The binder covered a surface of a putative Se/S carrier protein-like domain-containing protein from Clostridium, made up of one face of a helix, the loop leading into it and the neighboring strands. It was an 84-residue minibinder that met this surface with its N-terminal loop, its first and fourth helices, and the loop before the fourth.

Target sequence: MKKSSGEYLMVFPCYSKAMLIYNKLMEKGCKVNFISTPCEITLGCSYSIRFNEENFEIVKSELKINNIKAKSVYKIVLQDNKEAYQLIKG

Starting binder: GPPLPPMSAEDIRELAALFREELPLSPEERRVLEEIRRMPDLSPLVENVNRAMGGLRYRPGESSQEFLRRLFDEFLRQYDRARQ

The two are predicted to dock like this:
Amino acid sequence: MKKSSGEYLMVFPCYSKAMLIYNKLMEKGCKVNFISTPCEITLGCSYSIRFNEENFEIVKSELKINNIKAKSVYKIVLQDNKEAYQLIKG
Amino acid sequence: GPPLPPMSAEDIRELAALFREELPLSPEERRVLEEIRRMPDLSPLVENVNRAMGGLRYRPGESSQEFLRRLFDEFLRQYDRARQ
């Protein structure tokens, strides 16, 4: 049973860039989460923004406005009642 | 909301650069950020900042600059404590 269809995670290598995008999105009233990147995705310290697909275009627009590129983009799906990450762009 | 993710020493240096770029800073505030950039060991500052900033939350109606200013003010308070 799928629980989290339509959620996405964008990975950033720098805290400052993730923080800036998070702040700008929250200022616009977008519901987004700023988190450490799940260890299933990366072995090093990195930071992610998690958001629902309804906000995907707003997030892309904000990245473009601020000249920031995500390192990678994942779709969040459920596998065996556990969140899993499908690489979409990377 | 959930707490901000914890920062490494390198993250602290990057955040200091962000403050310099996004906030109108006094000459004294700029001097403090330069001191932090040049510190060989940020470990005490990192611990203090992560502890203090884990409680900071975005406020409804707050602009990005207003939130960054509150974050910076807390950052300065922790820097002052680390020096003492």

Every structure here, and every gain, loss or tie, was a computational estimate rather than a measurement. Each trial made one mutation in the reference, meaning the best design up to that point.

## Trial 1: S63->V

S63->V was predicted to be tolerated. In the binder's loop before helix 4, serine had only grazed target E27, whereas valine rested against it. The added contact brought no clear benefit, so the starting design remained the reference.

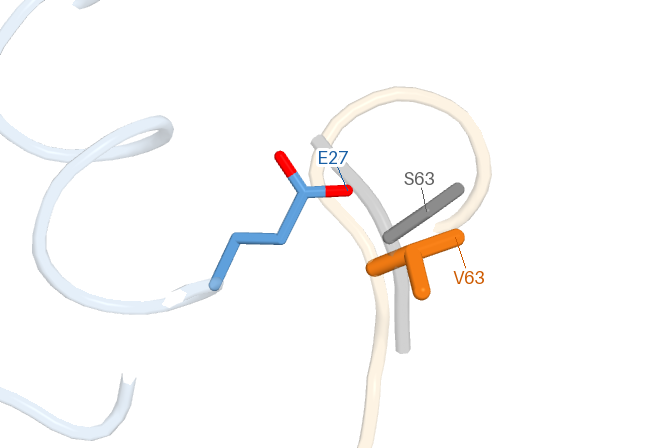
S63->V beside target E27, with the old side chain in gray, the new one in orange and the target in blue. These views use one predicted model apiece and draw its polar contacts as dashes; the description keeps to bonds found in a majority of the models.

## Trial 2: E62->D

Predicted affinity held steady with E62->D. Both acids at this binder loop position made only marginal contact with target E27, so shortening the side chain probably had little to disturb. The reference was unchanged.

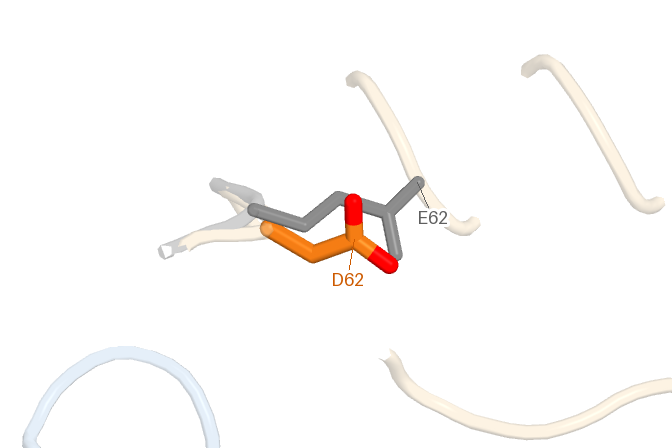
E62->D, with no target residue close enough to be drawn.

## Trial 3: P5->F

P5->F was computed to be strongly unfavorable and was dropped. In the binder's N-terminal loop, proline had nestled against target Y15, F34, I35, S36 and Y47, with its backbone hydrogen-bonded to Y15. With phenylalanine, the model could not place the binder reliably. A snug site that suited a compact, rigid residue would explain this, though there were no dependable new contacts to inspect.

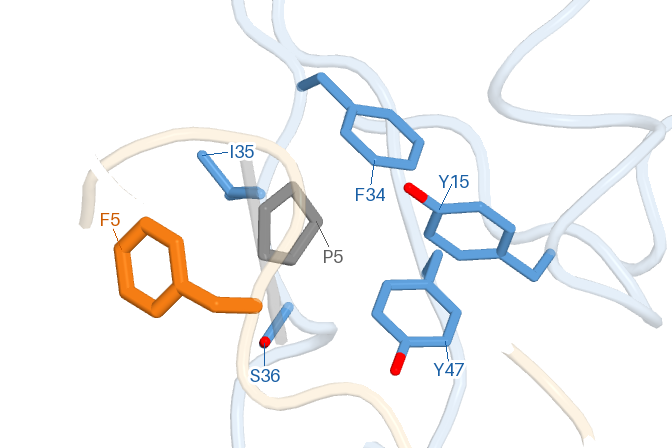
P5->F with target Y15, F34, I35, S36 and Y47.

## Trial 4: E14->M

E14->M left predicted binding about where it was. The glutamate in binder helix 1 had lain against target C14 and hydrogen-bonded to the backbone of target Y15, while methionine merely brushed target S16. Those interactions apparently added little net benefit, perhaps because water competes well for an exposed carboxylate. The reference kept E14.

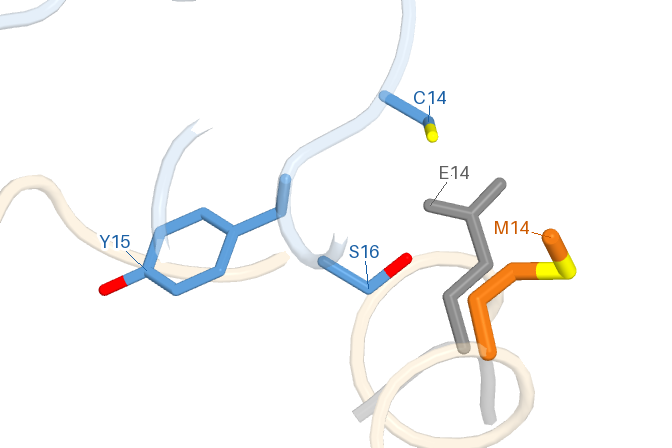
E14->M with target C14, Y15 and S16.

## Trial 5: D11->E

Predicted affinity fell with D11->E, which was not kept. In binder helix 1, both aspartate and glutamate touched target Y15 and Y47 and hydrogen-bonded to Y47, so the contacts did not explain the loss. Possibly the longer, more flexible side chain paid more to hold the same arrangement.

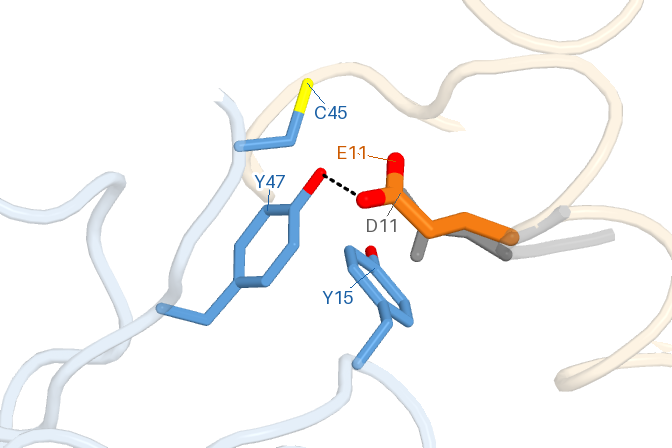
D11->E with target Y15, C45 and Y47.

## Trial 6: L4->Q

L4->Q was predicted to diminish binding and was discarded. Glutamine in the binder's N-terminal loop still met target F34, as leucine had, but a polar amide is generally a poorer partner for a phenyl ring. Binder P5 also lost its contact and backbone hydrogen bond with target Y15, and binder L71 left target M19. This suggested that leucine helped seat more than its own stretch of loop.

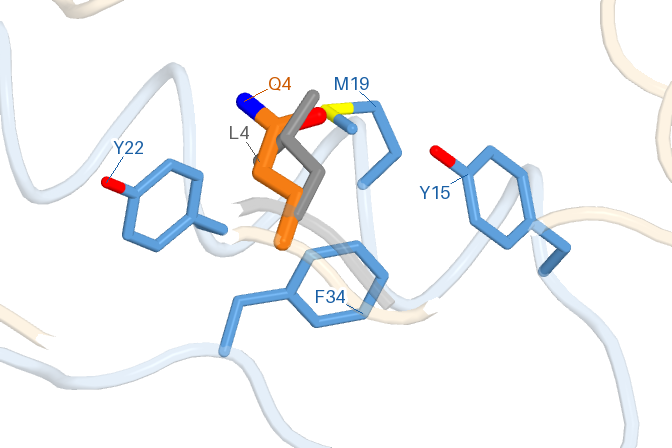
L4->Q with target Y15, M19, Y22 and F34.

## Trial 7: P5->W

With P5->W, the binder was much less likely to bind, by the model. In place of proline's close fit among target Y15, F34, I35, S36 and Y47, tryptophan gave no trustworthy arrangement of the complex. As with phenylalanine, excess bulk and the loss of proline's backbone constraint were plausible causes. Proline stayed.

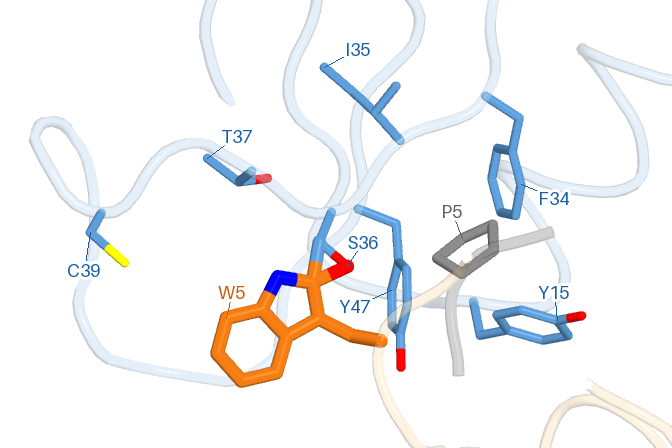
P5->W with target Y15, F34, I35, S36, T37, C39 and Y47.

## Trial 8: F67->I

F67->I was computed to be roughly neutral. Isoleucine in binder helix 4 leaned on target N23, as phenylalanine had. Elsewhere, binder L4 gained contact with target Y22 and binder S64 with target K24, while binder Y58 lost its hydrogen bond to the target E27 backbone. An aromatic ring did not seem essential here, and the reference stood.

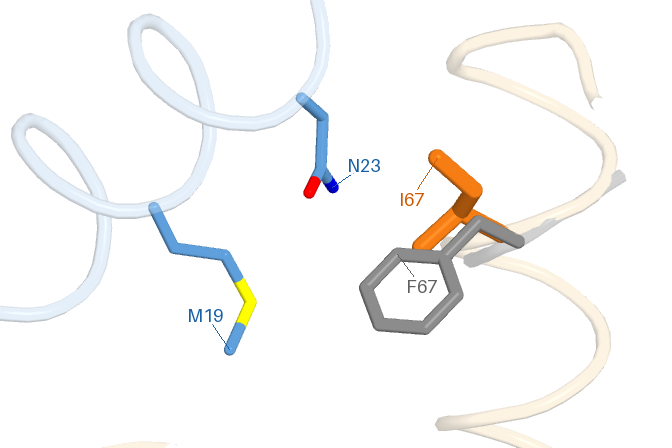
F67->I with target M19 and N23.

## Trial 9: F67->Y

F67->Y was predicted to boost binding, and this design became the reference. Tyrosine kept the contact with target N23, and far along the chain the backbone of binder P6 gained a hydrogen bond to target Y47. A hydroxyl could make the ring a better neighbor for a polar asparagine, but no hydrogen bond from it to the target appeared, so the cause of the gain remained uncertain.

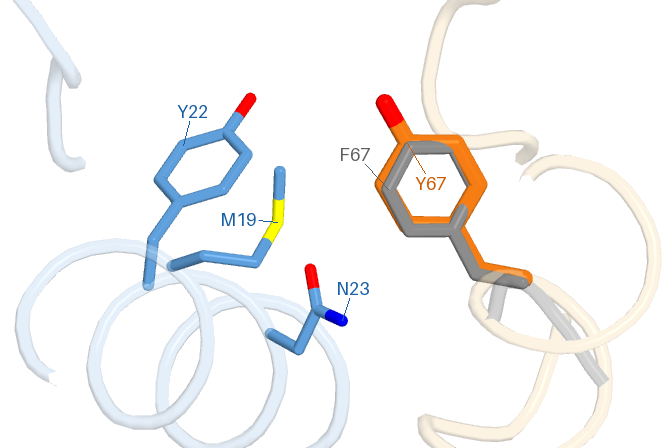
F67->Y with target M19, Y22 and N23.

## Trial 10: D11->E

Tried on the reference carrying Y67, D11->E was again computed to be unfavorable and was left out. Glutamate once more preserved the contacts with target Y15 and Y47, including the hydrogen bond to Y47. The same result on both backgrounds suggested that side-chain length mattered even when charge and partners were unchanged.

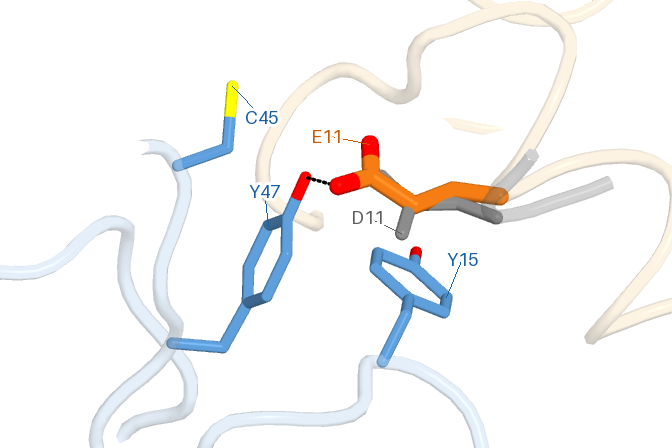
D11->E with target Y15, C45 and Y47.

## Trial 11: S64->I

S64->I was predicted to be damaging and was not retained. Serine in binder helix 4 had sat against target N23 and E27, with a backbone hydrogen bond to E27. Isoleucine touched target N23 and K24 but lost E27. Binder Y58 picked up target N23, while binder L4 and L18 both lost target M19. The larger, branched side chain may have nudged the binder out of position.

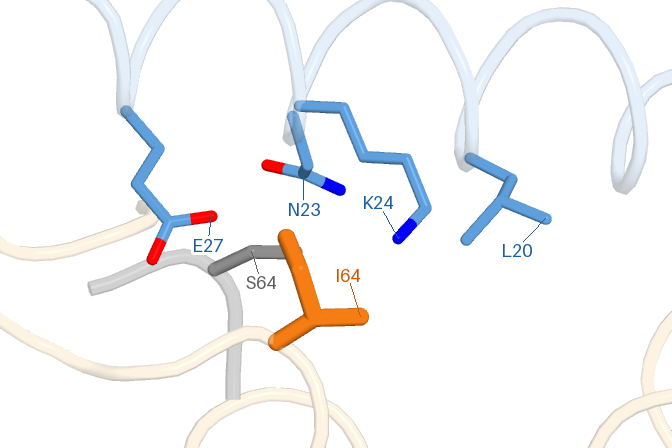
S64->I with target L20, N23, K24 and E27.

## Trial 12: E14->H

E14->H made no appreciable difference to predicted affinity. Histidine only skimmed target C14 and S16, giving up glutamate's closer contact with C14 and its hydrogen bond to the target Y15 backbone. Together with the methionine result, this marked binder position 14 as permissive. The reference did not change.

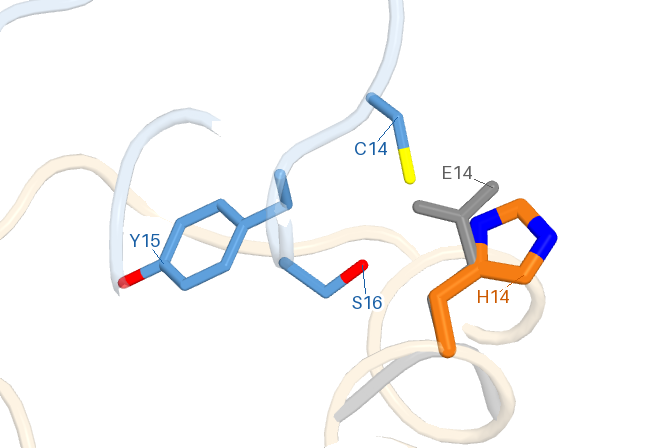
E14->H with target C14, Y15 and S16.

## Trial 13: L71->F

Predicted affinity fell sharply with L71->F, and the mutation was rejected. Leucine in binder helix 4 had touched target M19, and phenylalanine reached target Y15 as well. The binder's N-terminal loop shifted too: L4 traded target M19 for I35 and Y47, while P5 gained target C45 but lost F34 and its backbone hydrogen bond to Y15. The ring probably crowded the area around target Y15, unseating the loop.

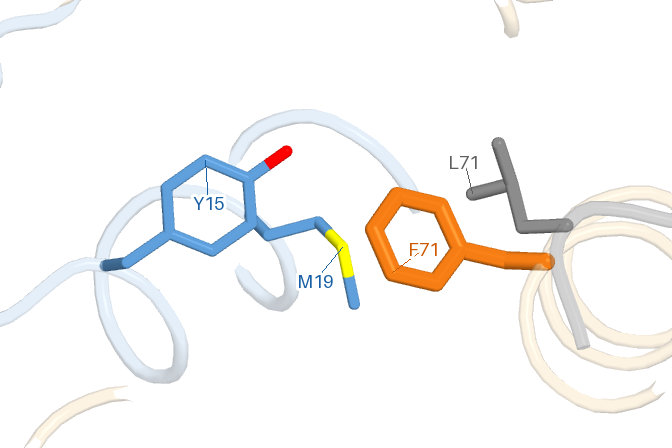
L71->F with target Y15 and M19.

## Trial 14: L18->N

L18->N was predicted to be severely damaging and went no further. Leucine in binder helix 1 had covered target S16, M19 and L20, whereas asparagine made only glancing contact with S16. Binder S64 also came away from target N23 and E27. A shorter, polar side chain likely left the hydrophobic patch of M19 and L20 poorly covered.

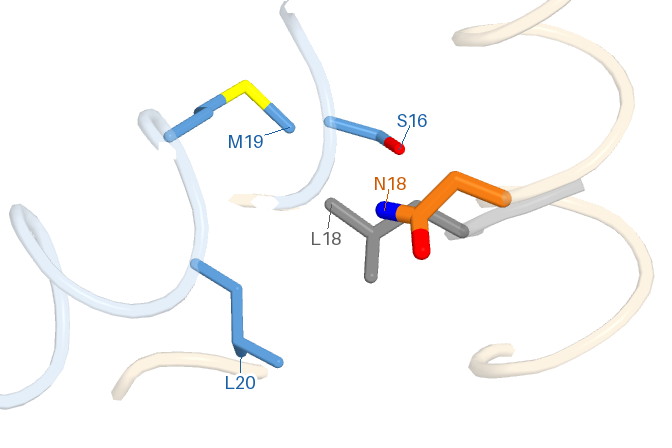
L18->N with target S16, M19 and L20.

## Trial 15: S64->V

The model made the binder far less likely to bind with S64->V, so serine stayed. Valine retained target N23 and E27, including the backbone hydrogen bond, and added K24. Binder L15 gained target M19, but binder L4 and L18 lost it, and binder P6 lost its hydrogen bond to target Y47.

Both valine and isoleucine thus separated L4 and L18 from M19, which pointed to trouble with a hydrophobic, beta-branched side chain here. The contacts did not make clear why the smaller valine fared worse.

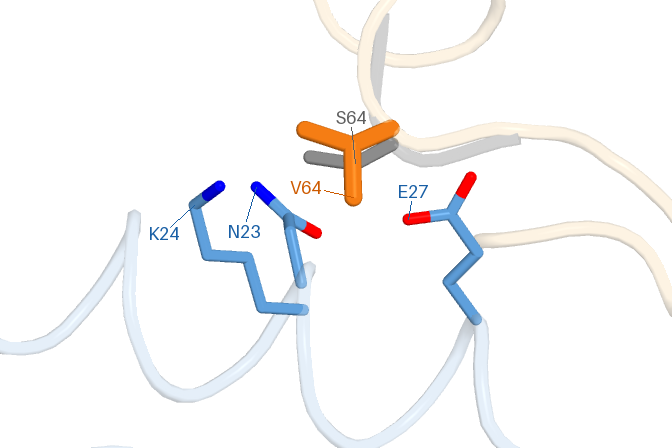
S64->V with target N23, K24 and E27.

## Trial 16: L15->V

L15->V was predicted to be advantageous and joined Y67 in the reference. Leucine in binder helix 1 had been in slight contact with target S16 and M19, while valine settled against target Y15 and M19. Its compact shape may have fitted this hydrophobic spot better. Binder L4 exchanged target M19 for Y22, and binder S64 gained target K24. The hydrogen bond from binder P6 to target Y47 disappeared, so it was evidently dispensable.

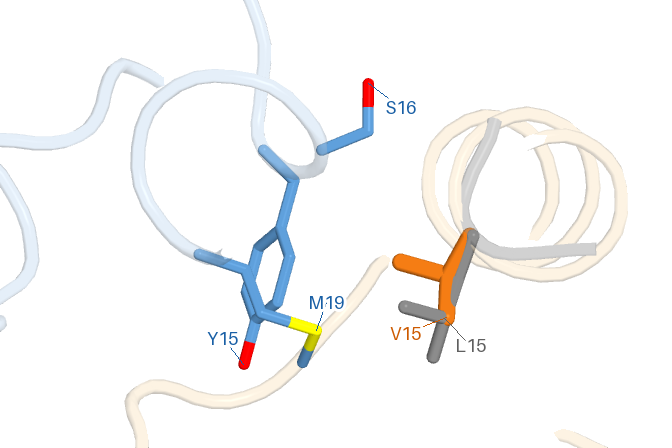
L15->V with target Y15, S16 and M19.

## Trial 17: P5->V

P5->V was predicted to diminish binding and was not adopted. Valine matched proline's contacts with target Y15, F34, I35 and Y47 and kept the backbone hydrogen bond to Y15, although binder L18 lost target M19. The penalty was milder than with the aromatics, consistent with a site that preferred a small residue and also benefited from proline's rigidity.

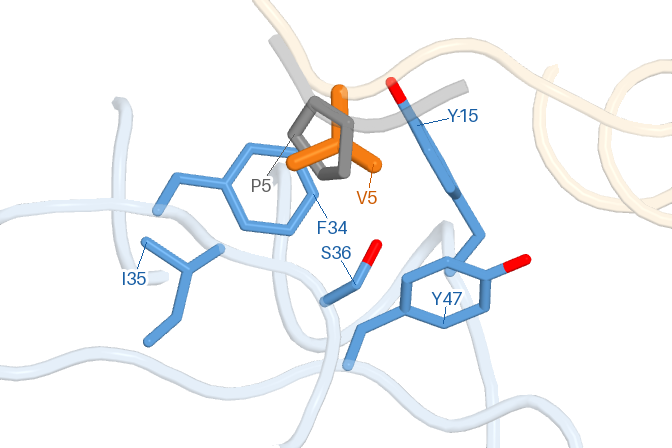
P5->V with target Y15, F34, I35, S36 and Y47.

## The resulting design

The best design overall carried F67->Y and L15->V. It was computed to be far more favorable than the start, with a confidently modelled interface.

Final binder: GPPLPPMSAEDIREVAALFREELPLSPEERRVLEEIRRMPDLSPLVENVNRAMGGLRYRPGESSQEYLRRLFDEFLRQYDRARQ

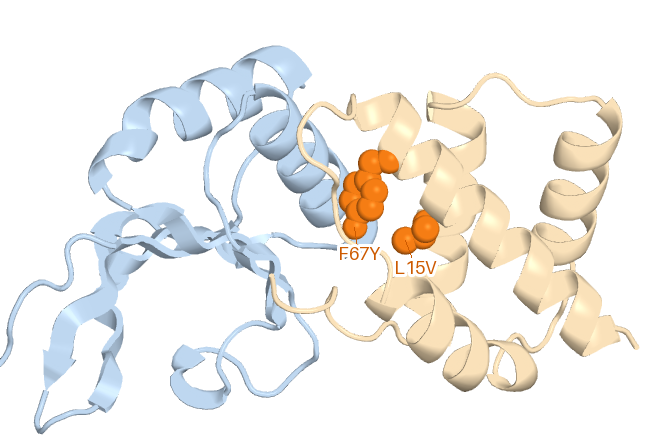
The whole final complex, with the target in pale blue, the binder in pale orange and the side chains that differ from the start as orange spheres.

## What the target wanted from a binder

Around target Y15, F34 and Y47, the predictions favored a hydrophobic leucine at binder position 4, a compact, rigid proline at 5 and a short aspartate at 11 to hydrogen-bond with Y47. Over target M19 and its neighbors, they favored aliphatic side chains of the right size: valine at 15 and leucine at 18 and 71. Near target N23 and E27, they preferred a small serine at 64 and tyrosine at 67. Binder positions 14, 62 and 63 tolerated the substitutions tried.

By these predictions, the things to avoid were aromatic bulk at 5 or 71, polar amides at 4 or 18, a longer acid at 11 and beta-branched hydrophobic residues at 64. An extra local contact was no guarantee of a predicted gain, especially when it disturbed the fit elsewhere.